Designing a minibinder for a protein arginine phosphatase

The target is a low molecular weight protein arginine phosphatase from Bacillota, an enzyme that removes phosphate from phosphorylated arginine.

Target sequence: MVKKKVIFVCTGNTCRSSMAQALAENILQQMDTSELEIEIASAGTTALPGMPAAENAIKVLSSMGIDLKGHSASLLTPEDVQSADLILTMTGMHRRQVRSMVPGCENKIFTLAEYARVGADVPDPIGGPEETYRACAREMQTMVKQALQEFLYREKKDKPD

Starting binder, 63 residues: QQSKYQTSKHFFLAIDYYIEKFSEFGVIKKAEKLEKLKKKALDNPAPEYFEEYYKEIAKILRQ

The two are predicted to dock like this:
Amino acid sequence: MVKKKVIFVCTGNTCRSSMAQALAENILQQMDTSELEIEIASAGTTALPGMPAAENAIKVLSSMGIDLKGHSASLLTPEDVQSADLILTMTGMHRRQVRSMVPGCENKIFTLAEYARVGADVPDPIGGPEETYRACAREMQTMVKQALQEFLYREKKDKPD
Amino acid sequence: QQSKYQTSKHFFLAIDYYIEKFSEFGVIKKAEKLEKLKKKALDNPAPEYFEEYYKEIAKILRQ
Repeated sequence: MVKKKVIFVCTGNTCRSSMAQALAENILQQMDTSELEIEIASAGTTALPGMPAAENAIKVLSSMGIDLKGHSASLLTPEDVQSADLILTMTGMHRRQVRSMVPGCENKIFTLAEYARVGADVPDPIGGPEETYRACAREMQTMVKQALQEFLYREKKDKPD
Repeated sequence: QQSKYQTSKHFFLAIDYYIEKFSEFGVIKKAEKLEKLKKKALDNPAPEYFEEYYKEIAKILRQ
């Protein structure tokens, strides 16, 4: 088993990246990961450690059969950046922030949309109504699926036959 | 290493982010509570108080 780690990053780790992590974990269950063991995590550039996911994020994912109630926000550290195989940020601003934390790690840090080659920067739904979170989750689900497919393709391509 | 990233500078960045977002979406009572907390922190900025200020943000967000 080859262990790989993918980290989703937003500002607070209570809305976007928490949902992205849960969506990714759910989607991976339906994919052929072959001999890869993929760990999904999430963190925030300005997170308050220990914060639960936003109530509307929990409600939206619950309606999709995904339990987010156990989420606990993490502050992104340089050690997290160094240890990850791929970092997917919600926006270009987050990408710039993360790249500045650990010089030399730029080549594994992308926006979600950039890596997925679909969609755009993911706007922050916090403070908005449930429908704003639902739209965010739907858009992220598409991008996360494409990003995971791309990641698996690259990892399998790099393996010897 | 968590203490390196939970300074008063980090607190003010975080609280301003939440104030902006709740105001943008019209969640007025939470925004007002956060503004009161921000003022309390500006008036009493000794480093030893900020662990409690972080806990106060969390309580407001959970309401």

The site is mostly loops, including the target's Thr11 to Thr14, Thr46 to Pro52, Leu75 to Glu79 and Asp124 to Pro129. All structures and binding effects here come from computer prediction, not laboratory measurement. Each round mutates the incumbent, the best binder so far, and is judged against it.

The starting binder has no reliable pose, so round 1 has no old contacts to consult. Does Gln2Leu + Tyr18Ile + Lys21Val retain less predicted affinity than the incumbent? Yes, it retains less. The variant also lacks a reliable pose, leaving no contacts to explain the drop.

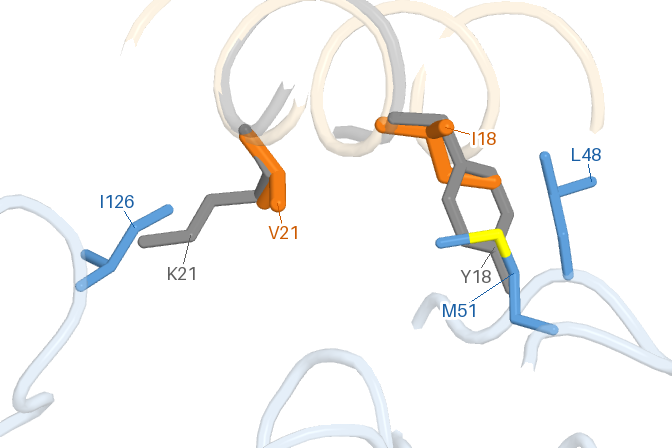
Tyr18Ile + Lys21Val near target Leu48, Met51 and Ile126, with the old binder overlaid on the new pose, old side chains gray, new ones orange and target residues blue. Dashes in these pictures mark polar contacts in a single prediction; the discussion ignores those that don't recur across predictions.

Round 2 changes only Lys21, in helix 1, again without known contacts. What does Lys21Gln do to the predicted strength of the complex? Nothing notable. The placement stays uncertain, and the starting binder remains the incumbent.

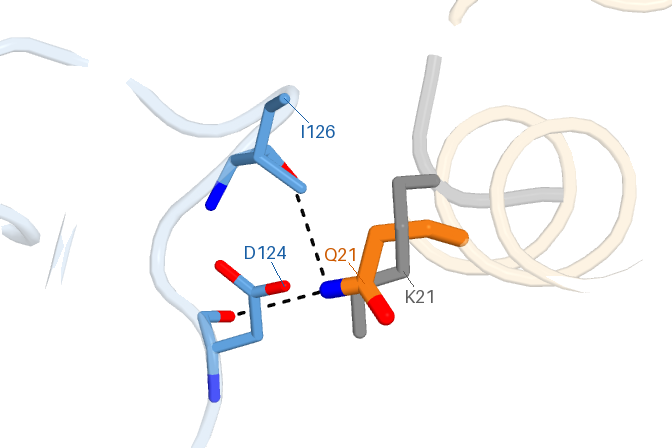
Lys21Gln with target Asp124 and Ile126.

Round 3 pairs that mutation with one at Ala58 in helix 3, equally unplaced. Does Lys21Gln + Ala58Lys strengthen, weaken or preserve predicted binding, as best we can estimate? It strengthens it greatly, by this estimate, and becomes the incumbent. A definite pose appears. Gln21 lies against target Asp124 and Ile126 and hydrogen-bonds to the Ile126 backbone. Lys58 rests on target Leu48 and Met51 and hydrogen-bonds to the Pro49 backbone. Since Lys21Gln alone changed little, Lys58 makes the difference, though it may need Gln21. Its long carbon chain and amine tip seem suited to a greasy loop with exposed backbone.

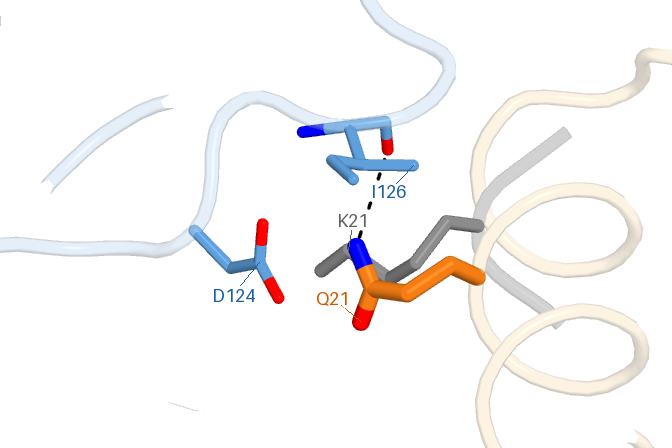
Lys21Gln beside target Asp124 and Ile126.

Round 4 turns to Ala14 in helix 1, which touches target Leu48. Is the Ala14Ile variant expected to bind less well than the incumbent? Yes, weaker binding is predicted. Ile14 reaches target Thr46 as well as Leu48, but binder Arg62 loses target Met51. The branched side chain probably nudges the binder out of register.

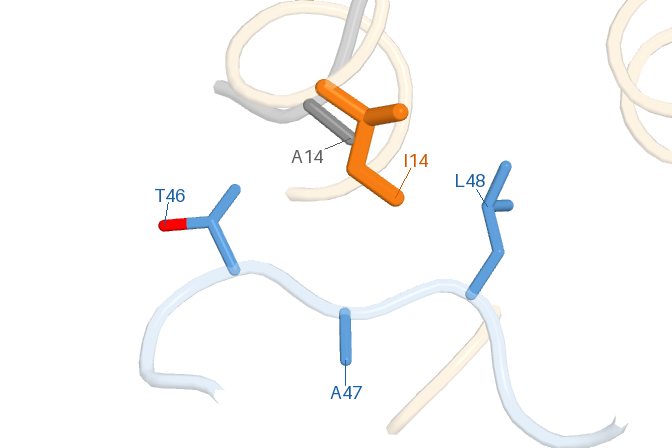
Ala14Ile with target Thr46, Ala47 and Leu48.

In round 5, Ile57 of helix 3 also leans on target Leu48. Is Ile57Glu a better, worse or equivalent binder in the model? A far worse one, with no dependable pose. A carboxylate against a leucine is probably costly, since it gives up water and finds no polar partner.

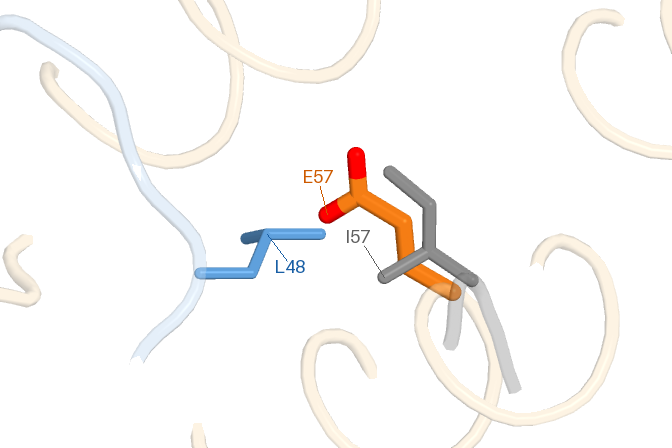
Ile57Glu with target Leu48.

Round 6 involves Phe25, which covers target Ile126, Gly127 and Gly128, and Lys58, with its hold on target Leu48, Pro49 and Met51. Does Phe25Thr + Lys58Trp retain less predicted affinity? Yes, far less, and the pose becomes uncertain. Threonine offers little covering surface and tryptophan lacks lysine's flexible reach, so either could be responsible.

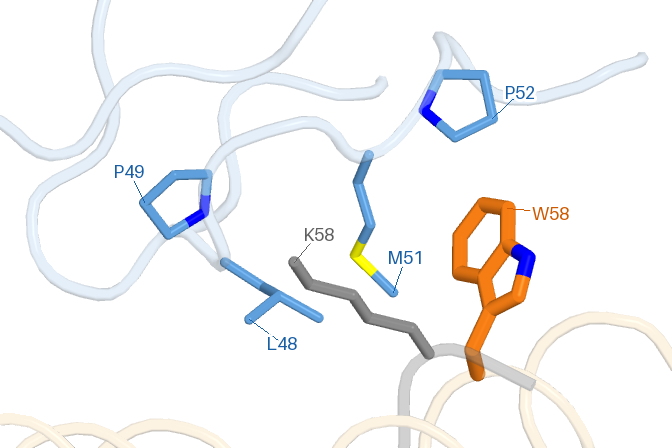
Lys58Trp with target Leu48, Pro49, Met51 and Pro52.

Round 7 concerns Phe22 in helix 1, lying on target Ile126 and Gly127. What does Phe22Tyr do to the modelled strength of the complex? Nothing notable, so the incumbent stays. Tyrosine keeps both contacts, suggesting that the ring does the work and the hydroxyl adds little.

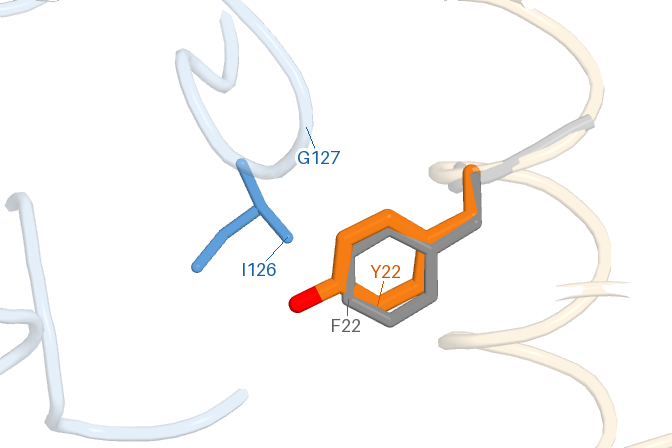
Phe22Tyr with target Ile126 and Gly127.

Round 8 alters Ala14 (on target Leu48), Gln21 (on target Asp124 and Ile126) and Arg62 (on target Met51 and Pro52). What is the best estimate for Ala14Leu + Gln21Asn + Arg62Leu? It weakens binding, by this computed estimate. Leu14 adds target Thr46 and Leu62 keeps both partners, but the shorter Asn21 loses Asp124 and the backbone hydrogen bond. Binder Phe25 gains target Pro129, while Ile57 leaves target Leu48 and Lys58 loses its hydrogen bond. Crowding at 14 and short reach at 21 are both plausible causes.

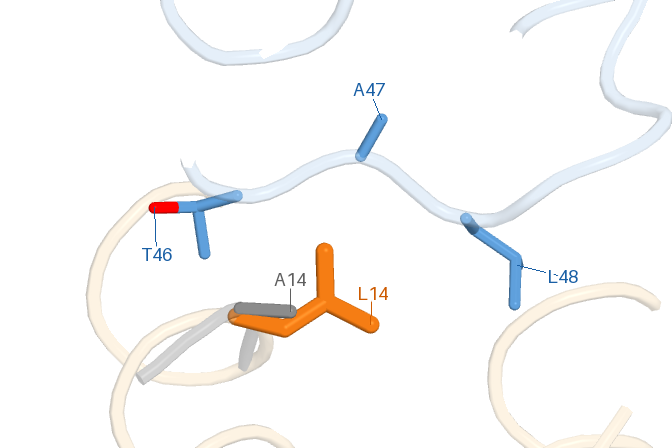
Ala14Leu with target Thr46, Ala47 and Leu48.

Round 9 takes Phe22 (on target Ile126 and Gly127), Leu61 (on target Met51) and Arg62 (on target Met51 and Pro52). Is Phe22Tyr + Leu61Met + Arg62Lys predicted to bind less well? Yes, much weaker binding is expected. Met61 keeps its partner, but Tyr22 holds only Gly127 and Lys62 has no lasting contact. Binder Gln21 loses its hydrogen bond and Lys58 leaves target Leu48, although Phe25 gains target Pro125. Phe22Tyr was harmless alone, so suspicion falls on the helix 3 mutations or the combination.

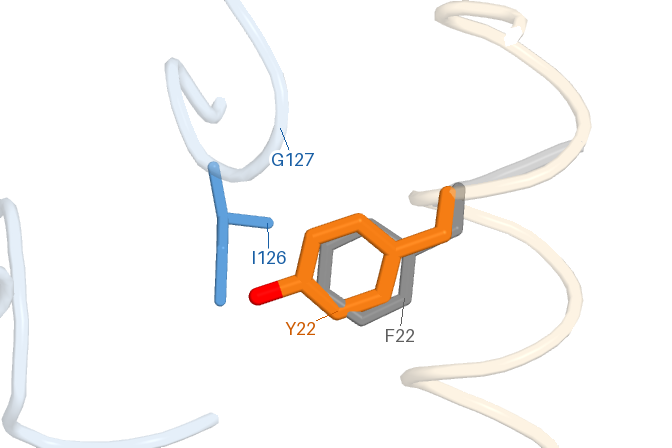
Phe22Tyr beside target Ile126 and Gly127.

In round 10, Leu13 only grazes target Thr46, and Ala14 meets target Leu48. Is Leu13Met + Ala14Arg predicted to be better, worse or equivalent? Far worse, with no trustworthy pose. A large, charged arginine in alanine's space is the likelier cause, though the two are not separated.

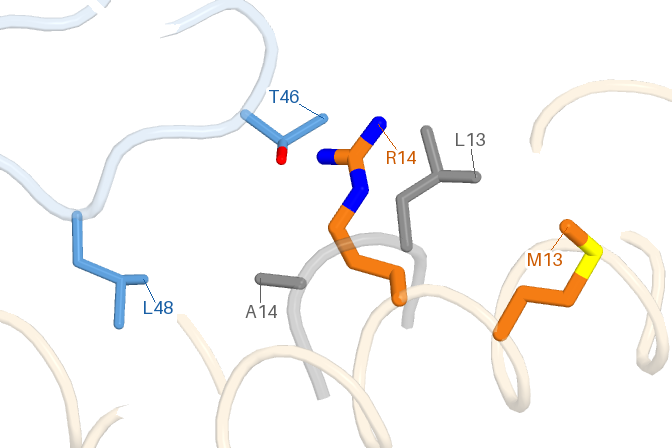
Leu13Met + Ala14Arg with target Thr46 and Leu48.

Round 11 changes only Ala14, next to target Leu48. Does Ala14Met retain less predicted affinity? Yes, far less. Met14 still touches Leu48 and binder Phe25 gains target Pro129, but Ile57 slips off Leu48 and Lys58 loses its hydrogen bond, as in round 8. Even flexible bulk here appears to pry helix 3 from the target.

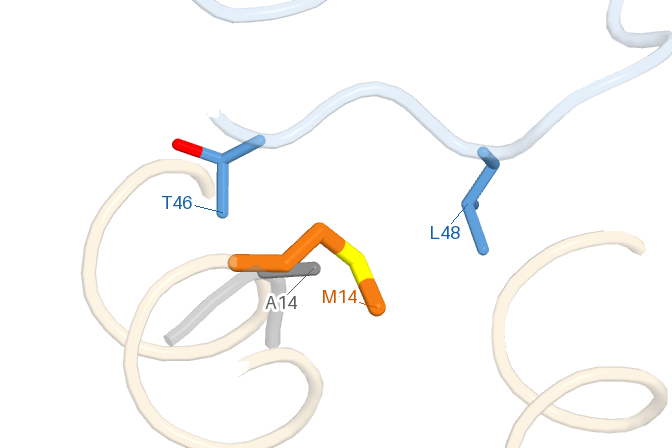
Ala14Met with target Thr46 and Leu48.

Round 12 revisits Phe25, spanning target Ile126 to Gly128, and Arg62, on target Met51 and Pro52. What does Phe25Ile + Arg62Met do to the predicted strength of the complex? It weakens it sharply. Met62 keeps both partners, whereas Ile25 reaches only Gly127. Binder Ala14 leaves target Leu48, and Tyr17 and Gln21 stop packing against target Asp124. This points to the lost ring, whose flat face would suit glycines, without proving it.

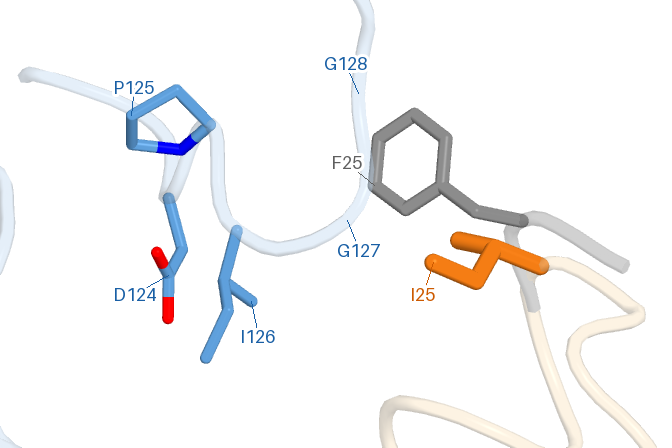
Phe25Ile with the target loop from Asp124 to Gly128.

Round 13 stays in helix 3: Phe50 has no lasting target contact, Ile57 touches target Leu48, and Arg62 touches target Met51 and Pro52. Does Phe50Tyr + Ile57Leu + Arg62Leu strengthen, weaken or preserve modelled binding? It strengthens it, by this estimate, and all three carry forward. Each position keeps its contact pattern, and binder Gln2 gains target Pro49. Leucine favors helices and may fit these nonpolar partners better, but no single mutation can be credited.

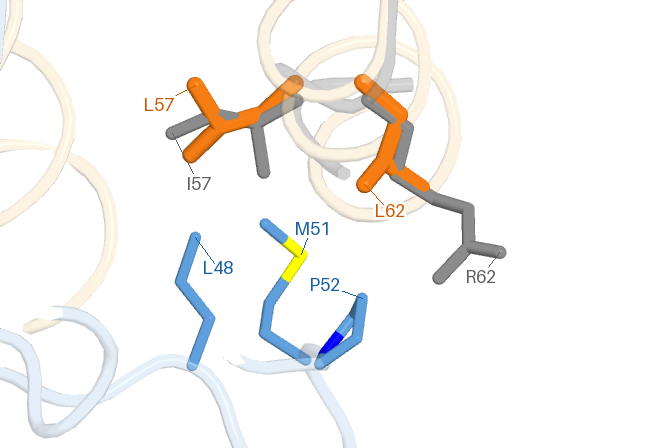
Ile57Leu + Arg62Leu with target Leu48, Met51 and Pro52.

Round 14 returns to Leu13, which just brushes target Thr46. Is the Leu13Asp variant expected to bind less well? No, better binding is predicted, and this becomes the incumbent. Asp13 also only brushes Thr46, but binder Tyr5 now hydrogen-bonds to target Glu79 and Gln6 meets target Pro49. The benefit seems indirect, and the contacts do not show how aspartate brings it about.

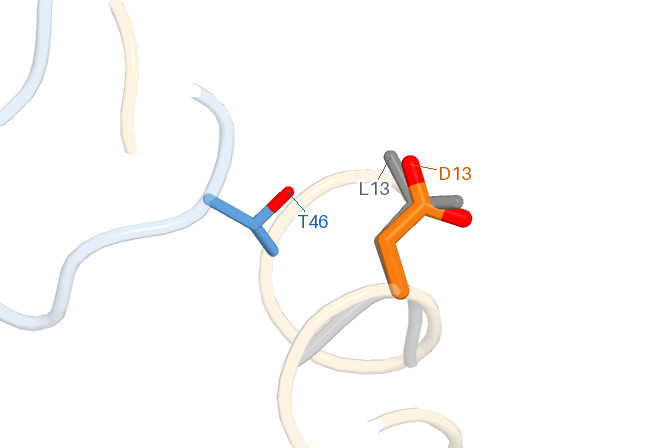
Leu13Asp with target Thr46.

Round 15 changes two helix 1 residues. His10 rests on target Thr46 and Leu75 and hydrogen-bonds to the Ala47 backbone, while Tyr17 touches target Thr11 and Asp124 and hydrogen-bonds to the latter. Is His10Trp + Tyr17Leu better, worse or equivalent in the model? Far worse, and no reliable pose remains. Tryptophan may be too large, and leucine cannot replace tyrosine's hydroxyl; their shares are unknown.

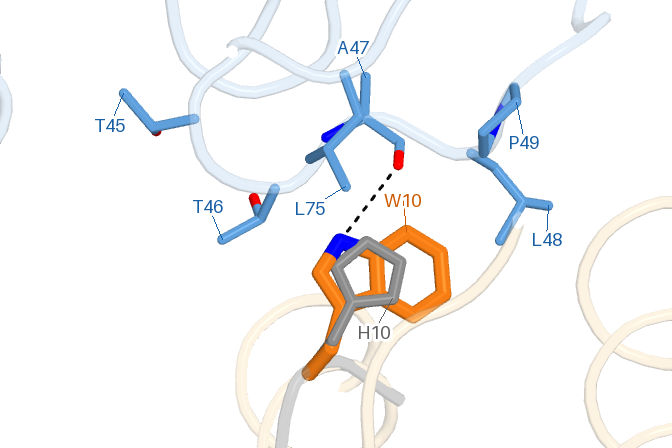
His10Trp with target Thr45 to Pro49 and Leu75.

Round 16 combines Phe22, on target Ile126 and Gly127, with Ile28 in helix 2, which has no steady partner. Does Phe22Tyr + Ile28Thr retain less predicted affinity? No, about the same, and neither is kept. Tyr22 preserves the ring's contacts and Thr28 stays clear of the target. A new salt bridge from binder Lys4 to target Glu79 brings no evident gain.

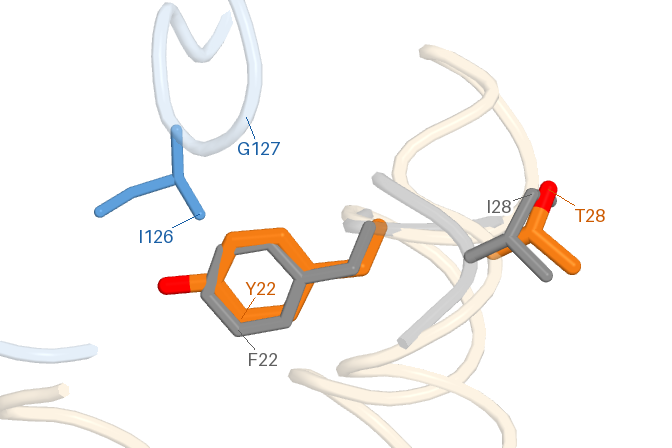
Phe22Tyr + Ile28Thr with target Ile126 and Gly127.

In round 17, Gln2 touches target Pro49, Asp13 grazes target Thr46, and binder Pro47 has no regular target contact. What does Gln2Phe + Asp13Leu + Pro47Ala do to the predicted strength of the complex? It weakens it. Phe2 loses Pro49, Leu13 still only grazes, the binder's Ala47 stays clear, and Ala14 loses target Leu48. Undoing round 14 could account for the decline, though the other mutations may contribute.

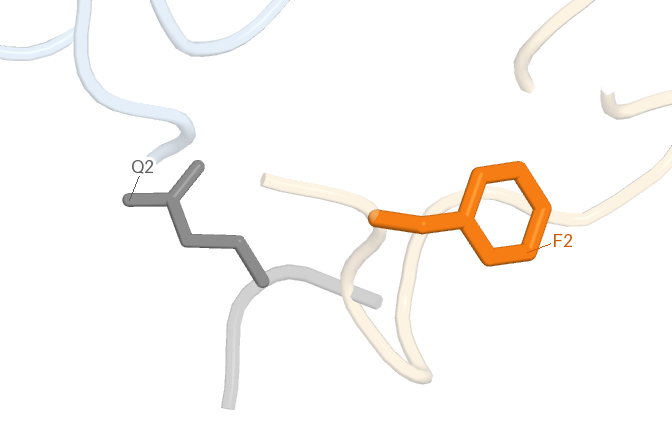
Gln2Phe, with the old binder overlaid on the new pose and no target residue near enough to draw.

The best design overall comes from round 14 and carries Leu13Asp + Lys21Gln + Phe50Tyr + Ile57Leu + Ala58Lys + Arg62Leu. It has a well-defined modelled interface and is predicted to bind far better than the start.

Final binder: QQSKYQTSKHFFDAIDYYIEQFSEFGVIKKAEKLEKLKKKALDNPAPEYYEEYYKELKKILLQ

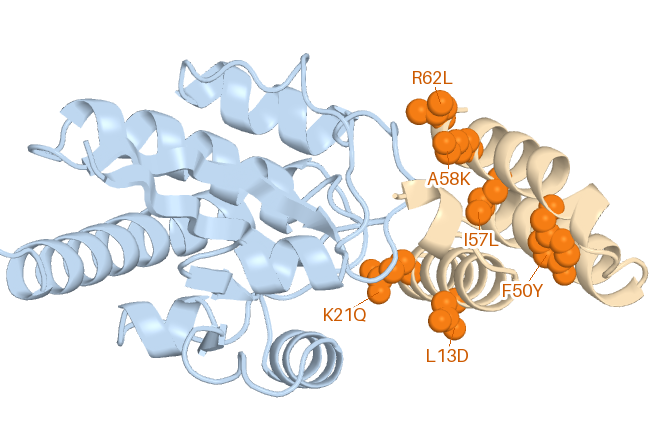
The whole final complex, with the target pale blue, the binder pale orange and side chains that differ from the start as orange spheres.

The predictions favor a binder that grips two target loops at once. Around target Leu48 to Pro52, they favor a small Ala14, nonpolar cover from Tyr54, Leu57, Leu61 and Leu62, and Lys58 reaching the backbone. Along target Asp124 to Pro129, they favor Gln21 bonding to the backbone, phenylalanine or tyrosine at 22 and a ring at 25, supported by Tyr18 and Val27. Binder His10, Tyr17 and Tyr5 add hydrogen bonds to target Ala47, Asp124 and Glu79, and aspartate is preferred over leucine at 13.

The clearest things to avoid are bulk at binder position 14 and a negative charge at 57. Replacing His10, Tyr17, Gln21, Phe25 or Lys58 is also disfavored by the predictions, although those replacements were only tried alongside other mutations.